User: This 68-residue minibinder is designed against the mycobacterial lipoprotein LpqH. How does it sit on its target?

Target: MKVIVDGKARQIQNTVECVTAANMVFANLGSHQDAIAVTLSAGDNPMLQDLTLGTVDGLPLTYNDSNTGPKPTVTKTGPTYKIVGSATSPDPAGTGTVSKPFDVEFTCPPKH

Starting design: SEESRLKVYVRALLRIARNEGLPLPPSLASLTPEDVQRMTIEELKEKRSEFKEALGPDHKRIEDAANN

Backbone model:
């Protein structure tokens, strides 16, 4: 598992849970308040639908596919997903948003 | 972990029910993935029970699809 936000590696518990349902992949990386949520379309060419990084430097960073902006790049190699893009947070001091780059890589465990 | 599995499962229920236009009470319909990620294990179990009641037979169908 690799999690980099704004060029800084995050220390999160190295646990991955994945469920495939309704042509989507739902993943949870780590545990508790630092856990990262990922929703992808299923198949060999997945696209990122939703991402929550939790609170990073006091900012709740998220991505949602309903927004207009650069789409994250998703690469799937077997059960391993690599996601590179930008997540946003409302700027509490202003009227705009704050955007931070991310690089997330995880492997879904085999189904039992 | 149970926490991680519950988070994934509750987010799946929320997204699928929303995508299919299934009726949800306002307390469920207003949830975000961020809200789910902040929940304790007890809150997650409570939300799973609320989804089960709200969706009735559709909950079972979604649960069965998630096991495939």
């Amino acid at each position: 598992m690799k999690v980099i936000v704004d060029g800084k590696a995050r220390q999160i518990q190295n646990t991955v849970e994945c469920v495939t349902a309704a042509n989507m992949v739902f993943a949870n990386l780590g545990s508790h308040q630092d856990a990262i949520a990922v929703t992808l379309s299923a198949g060999d060419n997945p696209m990122l639908q939703d991402l929550t990084l939790g609170t990073v430097d006091g900012l709740p960073l998220t991505y949602n596919d309903s927004n207009t902006g650069p789409k994250p790049t998703v690469t799937k190699t077997g059960p391993t997903y690599k996601i590179v893009g930008s997540a946003t947070s409302p700027d509490p001091a202003g009227t705009g948003t704050v955007s931070k780059p991310f690089d997330v890589e995880f492997t879904c465990p085999p189904k039992h | 972990s149970e926490e991680s599995r519950l988070k994934v499962y509750v987010r799946a229920l929320l997204r699928i029910a929303r995508n299919e236009g299934l009726p949800l009470p306002p307390s469920l319909a207003s949830l975000t993935p961020e809200d789910v990620q902040r929940m304790t294990i007890e809150e997650l179990k409570e939300k799973r029970s609320e989804f089960k009641e709200a969706l009735g037979p559709d909950h079972k169908r979604i649960e069965d699809a998630a096991n495939n």

Expert: Its first helix lies across the target's strands. Binder Val8 and Ala12 rest against target Phe26, Arg11 hydrogen-bonds to the strands, and Arg15 reaches target Gln49 and Asp65. From the binder's third helix, Pro33, Glu34 and Gln37 add further contacts. All structures and effects here are model-based predictions, untested by experiment.

User: Taking this as the working design, is Arg38→Leu enhancing, neutral or detrimental for affinity?

Expert: Neutral, by prediction. Arg38, in the third helix, only grazes target Gln33. Leucine fits more closely against it, to no evident benefit, so arginine stays.

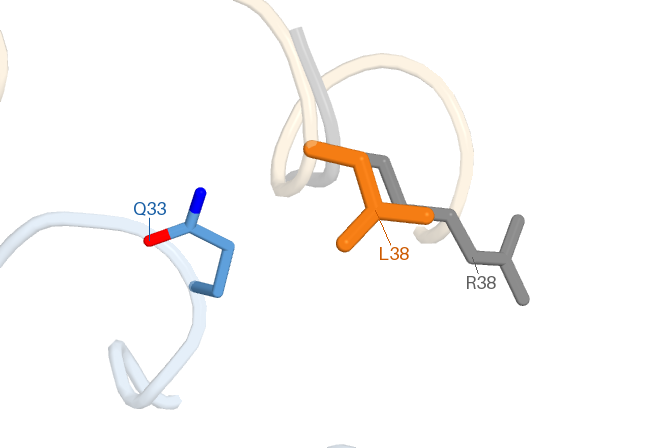
Arg38→Leu beside target Gln33, with the old side chain gray, the new one orange and target residues blue. Only one of the repeated predictions is pictured each time, with dashes for its possible hydrogen bonds; the text goes by what most predictions agree on, which may be fewer bonds.

User: Does Arg11→Glu + Arg38→Lys make it a weaker binder?

Expert: Yes, weaker in the model, so neither is kept. Arg11 hydrogen-bonds to target Thr39 and the backbone of Ala27 and Val38, and leans on Ala37. Glutamate is shorter, cannot donate hydrogen bonds to backbone carbonyls, and hardly reaches the surface. Lys38 grazes target Gln33 as arginine did, making position 11 the likelier cause, though this pair cannot establish that.

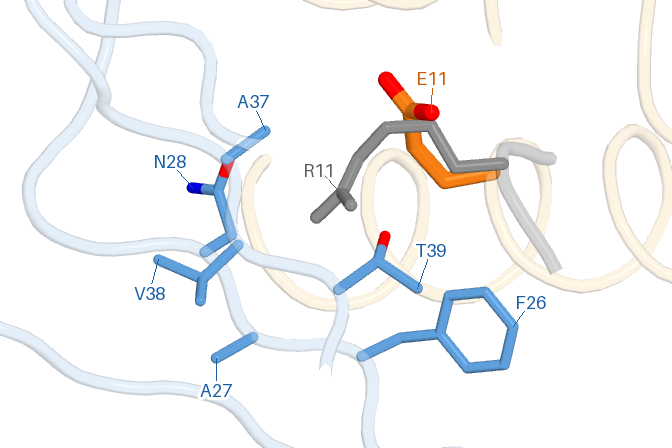
Arg11→Glu with target Ala27, Ala37, Val38 and Thr39.

User: Would Arg11→Leu + Arg15→Trp hurt how it sticks?

Expert: Yes, it's predicted to hurt, and both arginines stay. Leucine cannot replace Arg11's hydrogen bonds. One helical turn along, tryptophan lies against target Phe26, Thr39 and Gln49 but gives up Arg15's hydrogen bond to Gln49 and salt bridge to target Asp65. Either loss could be responsible.

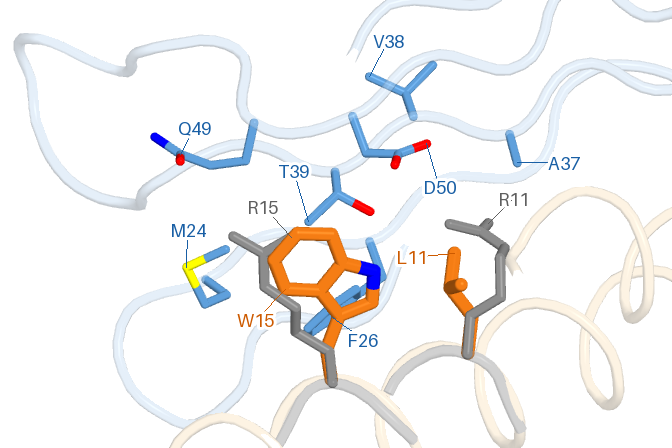
Arg11→Leu + Arg15→Trp among target Met24, Phe26, Thr39 and Gln49.

User: Would one anticipate the Glu34→Ala mutant binding less well than the working design?

Expert: No, comparable binding is anticipated, and it isn't adopted. Glu34 touches target Thr52 and Thr62, whereas alanine merely brushes Thr52. Binder Arg15 gains a salt bridge to target Asp50, without a net advantage.

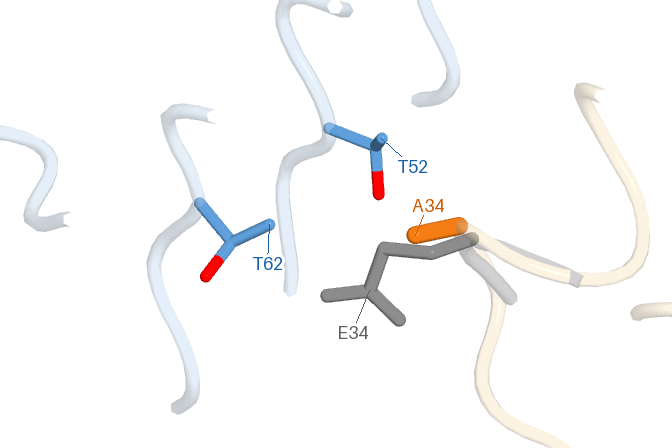
Glu34→Ala near target Thr52 and Thr62.

User: After Glu34→Leu, does binding go down?

Expert: No, it stays level in the prediction. Leucine keeps the contact with target Thr52 and loses Thr62, while binder Ile16 and Gln37 pick up contacts elsewhere. With both alanine and leucine tolerated, the charge here seems dispensable. The working design is unchanged.

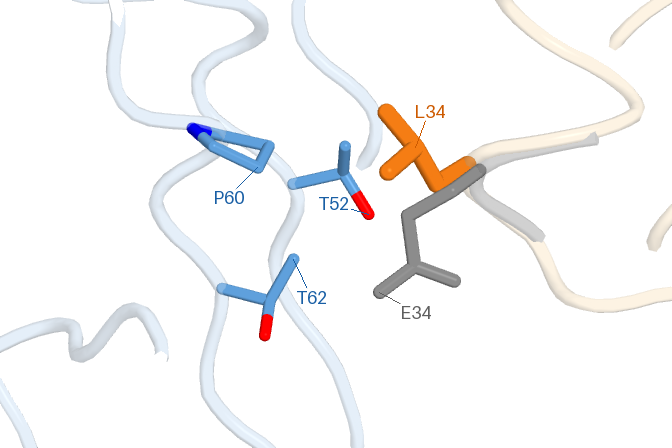
Glu34→Leu near target Thr52, Pro60 and Thr62.

User: How would you classify Ala65→Asp: enhancing, neutral or detrimental?

Expert: Enhancing, by a large predicted margin. In the binder's fifth helix, Ala65 scarcely meets target Thr20 and Ala21. Aspartate settles against Ala21 and hydrogen-bonds to the backbone of Ala22, in a target loop. Binder Ile16 also gains contact with Ala21. A carboxylate is a good partner for a backbone NH, so it plausibly fastens this helix to the loop. This mutant becomes the working design.

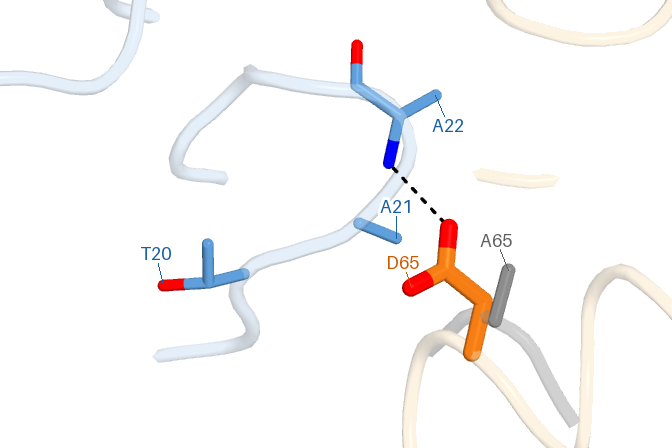
Ala65→Asp beside target Thr20, Ala21 and Ala22.

User: I wonder whether Glu34→Ala + Gln37→Met makes a weaker binder.

Expert: Yes, a weaker one is predicted, and the pair is dropped. Ala34 again loses most contact with the target threonines. Methionine spreads over target Ala35, Ile36 and Ala37 but lacks glutamine's hydrogen bond to Asn28, and binder Lys7 also loses contact with Asn28. Since Glu34→Ala alone was neutral earlier, the loss of the glutamine probably matters more.

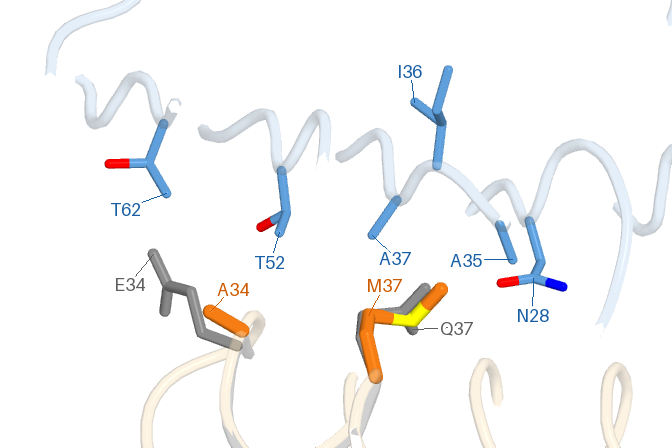
Glu34→Ala + Gln37→Met with target Asn28, Ala35, Ile36, Ala37 and Thr52.

User: Would Arg15→His hurt its hold on the target?

Expert: Yes, it's expected to, so Arg15 stays. Histidine still touches target Met24 and Phe26, but the hydrogen bond to Gln49 and salt bridge to target Asp65 disappear. Shorter and mostly uncharged, it apparently replaces only the nonpolar part of arginine's role.

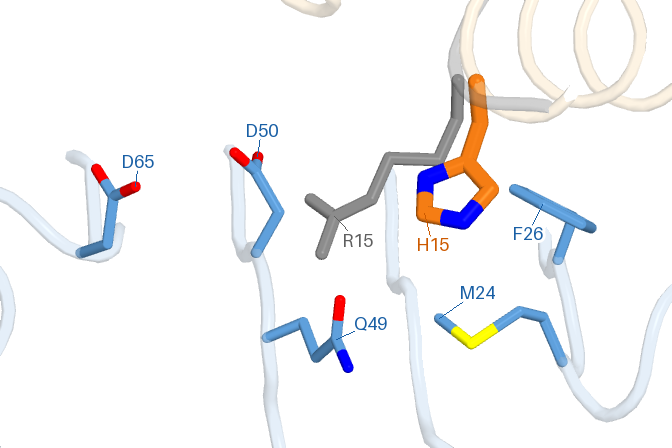
Arg15→His with target Met24, Phe26, Gln49 and Asp65.

User: Should one expect poorer binding from Arg5→Lys?

Expert: No, similar binding is expected. Both long, positive side chains lie against target Glu17 from the start of the first helix, and either seems adequate. Arginine is retained.

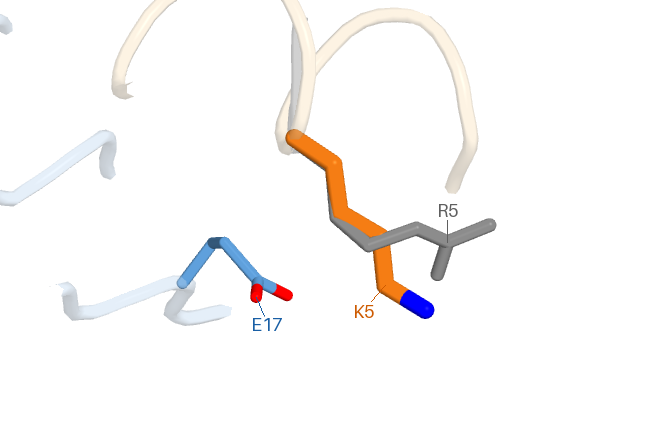
Arg5→Lys beside target Glu17.

User: With Ala12→Ile + Glu34→Ala, does binding go down?

Expert: No, predicted binding goes up instead. Ala12 touches only target Phe26, while the larger, branched isoleucine spans a hydrophobic patch of Val19, Ala21 and Phe26, although binder Val8 loses contact with Phe26 and Ala27. Ala34 only brushes target Thr52 and was neutral alone, so fuller coverage of the patch probably explains the gain. Both mutations enter the working design.

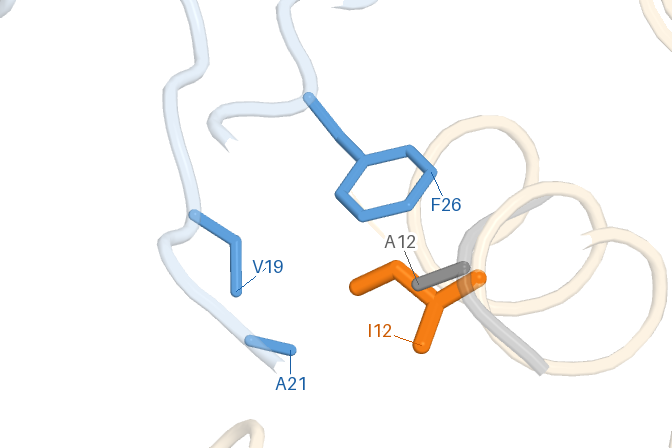
Ala12→Ile with target Val19, Ala21 and Phe26.

User: Is Asn19→Asp enhancing, neutral or detrimental?

Expert: Neutral, as computed, and not kept. Either residue, late in the first helix, only skims target Met24. Binder Arg15 loses its salt bridge to target Asp65, which suggests that this bridge alone doesn't account for the arginine's value.

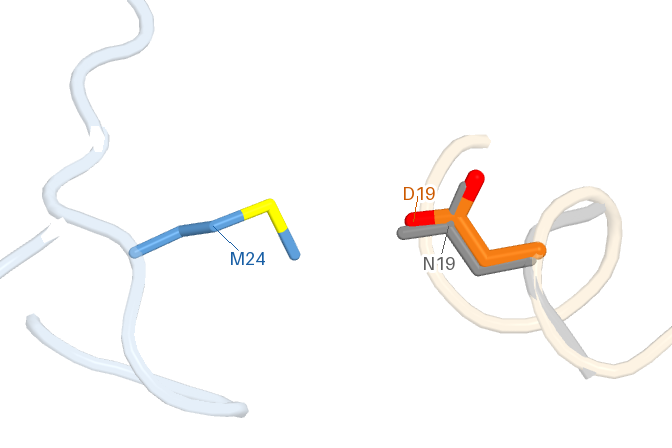
Asn19→Asp near target Met24.

User: Might Arg11→His + Asp65→Asn make the binder weaker?

Expert: Yes, weaker by prediction, so both are discarded. Histidine keeps contact with target Ala37 but none of arginine's hydrogen bonds. Uncharged Asn65 loses the bond to target Ala22 and barely meets Ala21. In the binder's tail, Asn67 gains a backbone bond to target Thr20 as Asn68 releases Lys111. With both sites disturbed, their shares can't be separated.

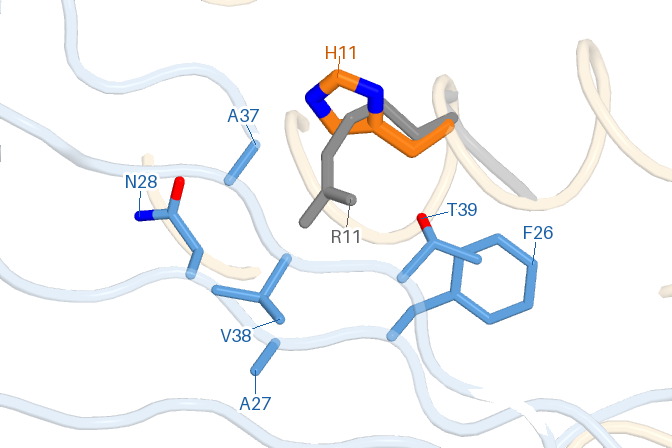
Arg11→His with target Ala27, Ala37, Val38 and Thr39.

User: Would Arg11→Trp hurt how it sticks?

Expert: Yes, it's predicted to hurt badly. Tryptophan loses all of Arg11's hydrogen bonds and only skirts target Phe26, Thr39 and Asp50. Binder Ile12 also leaves target Ala21, and Arg15 fits less closely against Gln49. This mutant isolates position 11 and suggests that a bulky ring cannot stand in for a flexible side chain tipped with hydrogen-bond donors. Arg11 stays.

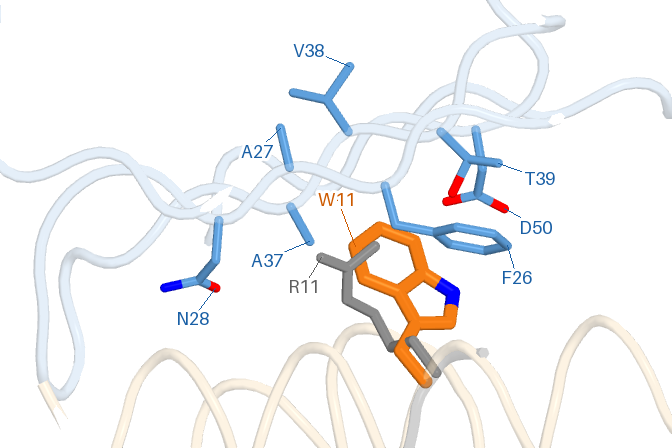
Arg11→Trp among target Phe26, Ala27, Val38, Thr39 and Asp50.

User: Would one anticipate Arg18→Lys + Asn19→Asp binding less well?

Expert: No, comparable binding is anticipated. Neither residue at binder position 18 holds a lasting contact, and position 19 remains at the fringe of target Met24. Binder Asn68 loses its bond to target Lys111 without apparent cost. Neither mutation is carried forward.

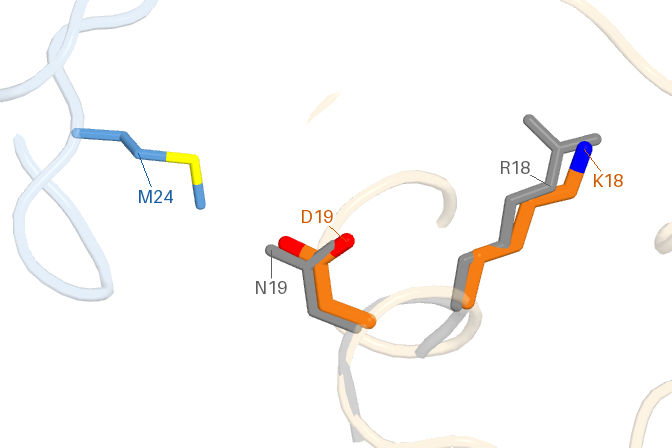
Arg18→Lys + Asn19→Asp with target Met24.

User: Does binding drop after Leu13→Phe?

Expert: No, it holds level in the model. Although in the first helix, neither side chain engages the target steadily. Neighbouring Ile12 loses touch with target Ala21, which seems tolerable. Leucine remains.

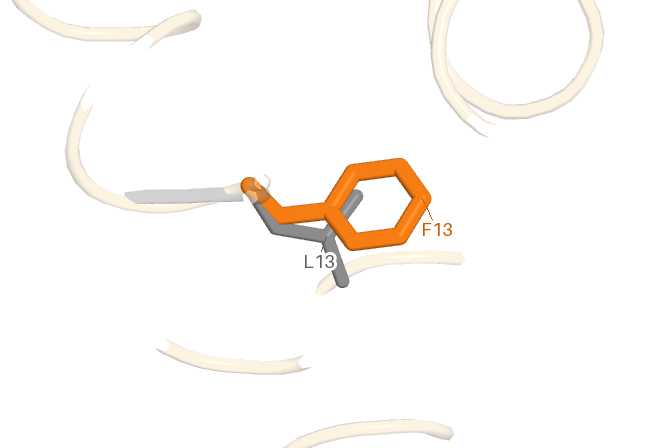
Leu13→Phe, with no target residue close enough to draw.

User: Classify Ser4→Gly + Asn19→Asp: enhancing, neutral or detrimental?

Expert: Predicted to be neutral, and not adopted. Glycine gives up serine's hydrogen bond to target Asn28, and Asp19 again skims Met24. Binder Arg5 and Val8 also lose contact with target Glu17, so these contacts near the start of the helix appear to contribute little.

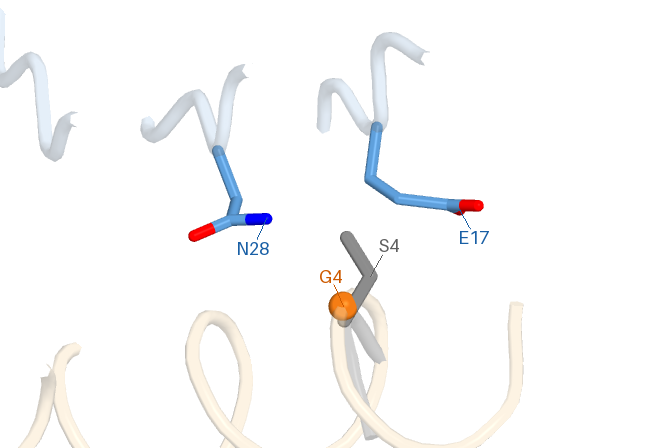
Ser4→Gly near target Glu17 and Asn28.

User: Does Ser1→Tyr + Ala66→Met give a weaker binder?

Expert: Yes, a much weaker one in the prediction, so both are rejected. Ser1 grazes target Glu17, while tyrosine finds no stable partner. Ala66 lies lightly by target Val19, Thr20 and Ala21. Methionine presses on Val19, while binder Asp65 loses its close fit to Ala21 and the tail again trades target Lys111 for Thr20. The added bulk may displace the fifth helix, but neither mutation is tested alone.

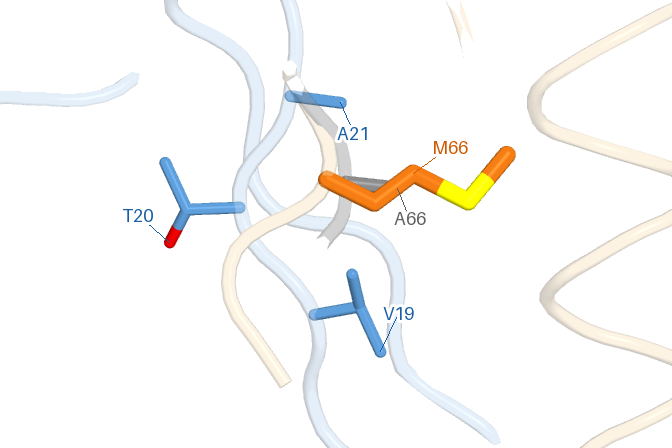
Ala66→Met beside target Val19, Thr20 and Ala21.

User: Would His59→Phe hurt binding?

Expert: No, no real effect is predicted. This fifth-helix position makes no sustained target contact with either ring, and histidine stays.

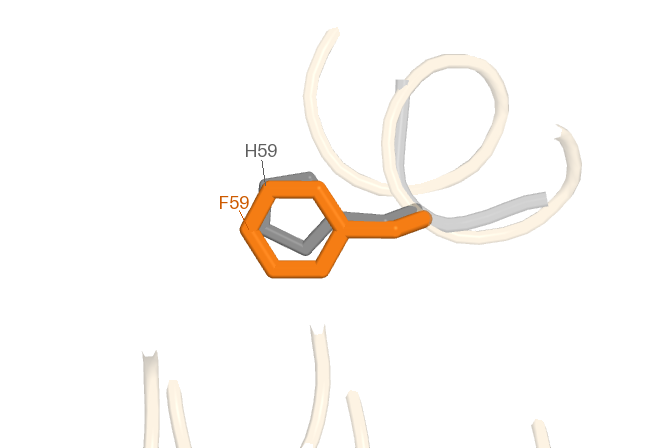
His59→Phe, with no target residue near enough to show.

User: Would one expect the Val10→Ile mutant to bind less well?

Expert: No, about equal binding is expected. Despite sitting next to binder Arg11, neither valine nor the slightly larger isoleucine holds on to the target. Valine is kept.

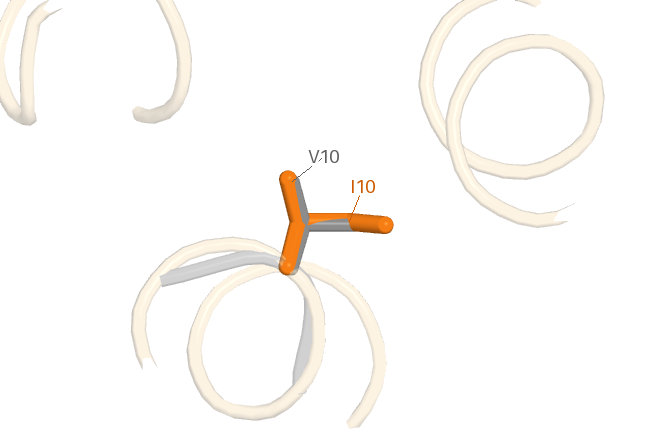
Val10→Ile, with no target residue within drawing range.

User: Which design comes out best, and what does this target want from a binder?

Expert: The best carries Ala12→Ile + Glu34→Ala + Ala65→Asp. Its interface is confidently modelled, and it is predicted to bind far better than the starting design.

Final design: SEESRLKVYVRILLRIARNEGLPLPPSLASLTPADVQRMTIEELKEKRSEFKEALGPDHKRIEDDANN

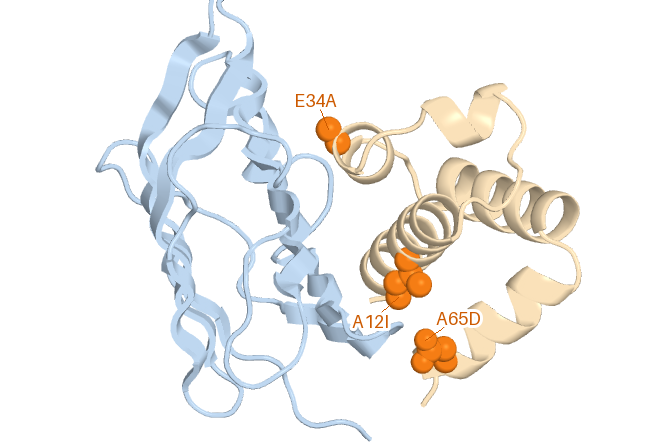
The final complex, with the target pale blue, the binder pale orange and the side chains that differ from the start as orange spheres.

User: How does that translate into choices of side chain?

Expert: The predictions favor arginine at binder position 11, donating hydrogen bonds to the target's strand backbone and Thr39, and at 15, lying across Met24 and Phe26 to reach Gln49. They clearly favor aspartate over alanine at 65, where it meets the backbone of target Ala22. Paired mutations also point to a branched hydrophobic residue at 12, covering target Val19, Ala21 and Phe26, and to glutamine at 37, bonding to target Asn28.

They disfavor exchanging these polar anchors for shorter or purely hydrophobic side chains, or the arginines for aromatic rings, even when some contact survives. Bulk at binder position 66 is suspect, though untested alone. The substitutions tried at binder positions 4, 5, 10, 13, 18, 19, 34 and 59, and leucine at 38, make little predicted difference.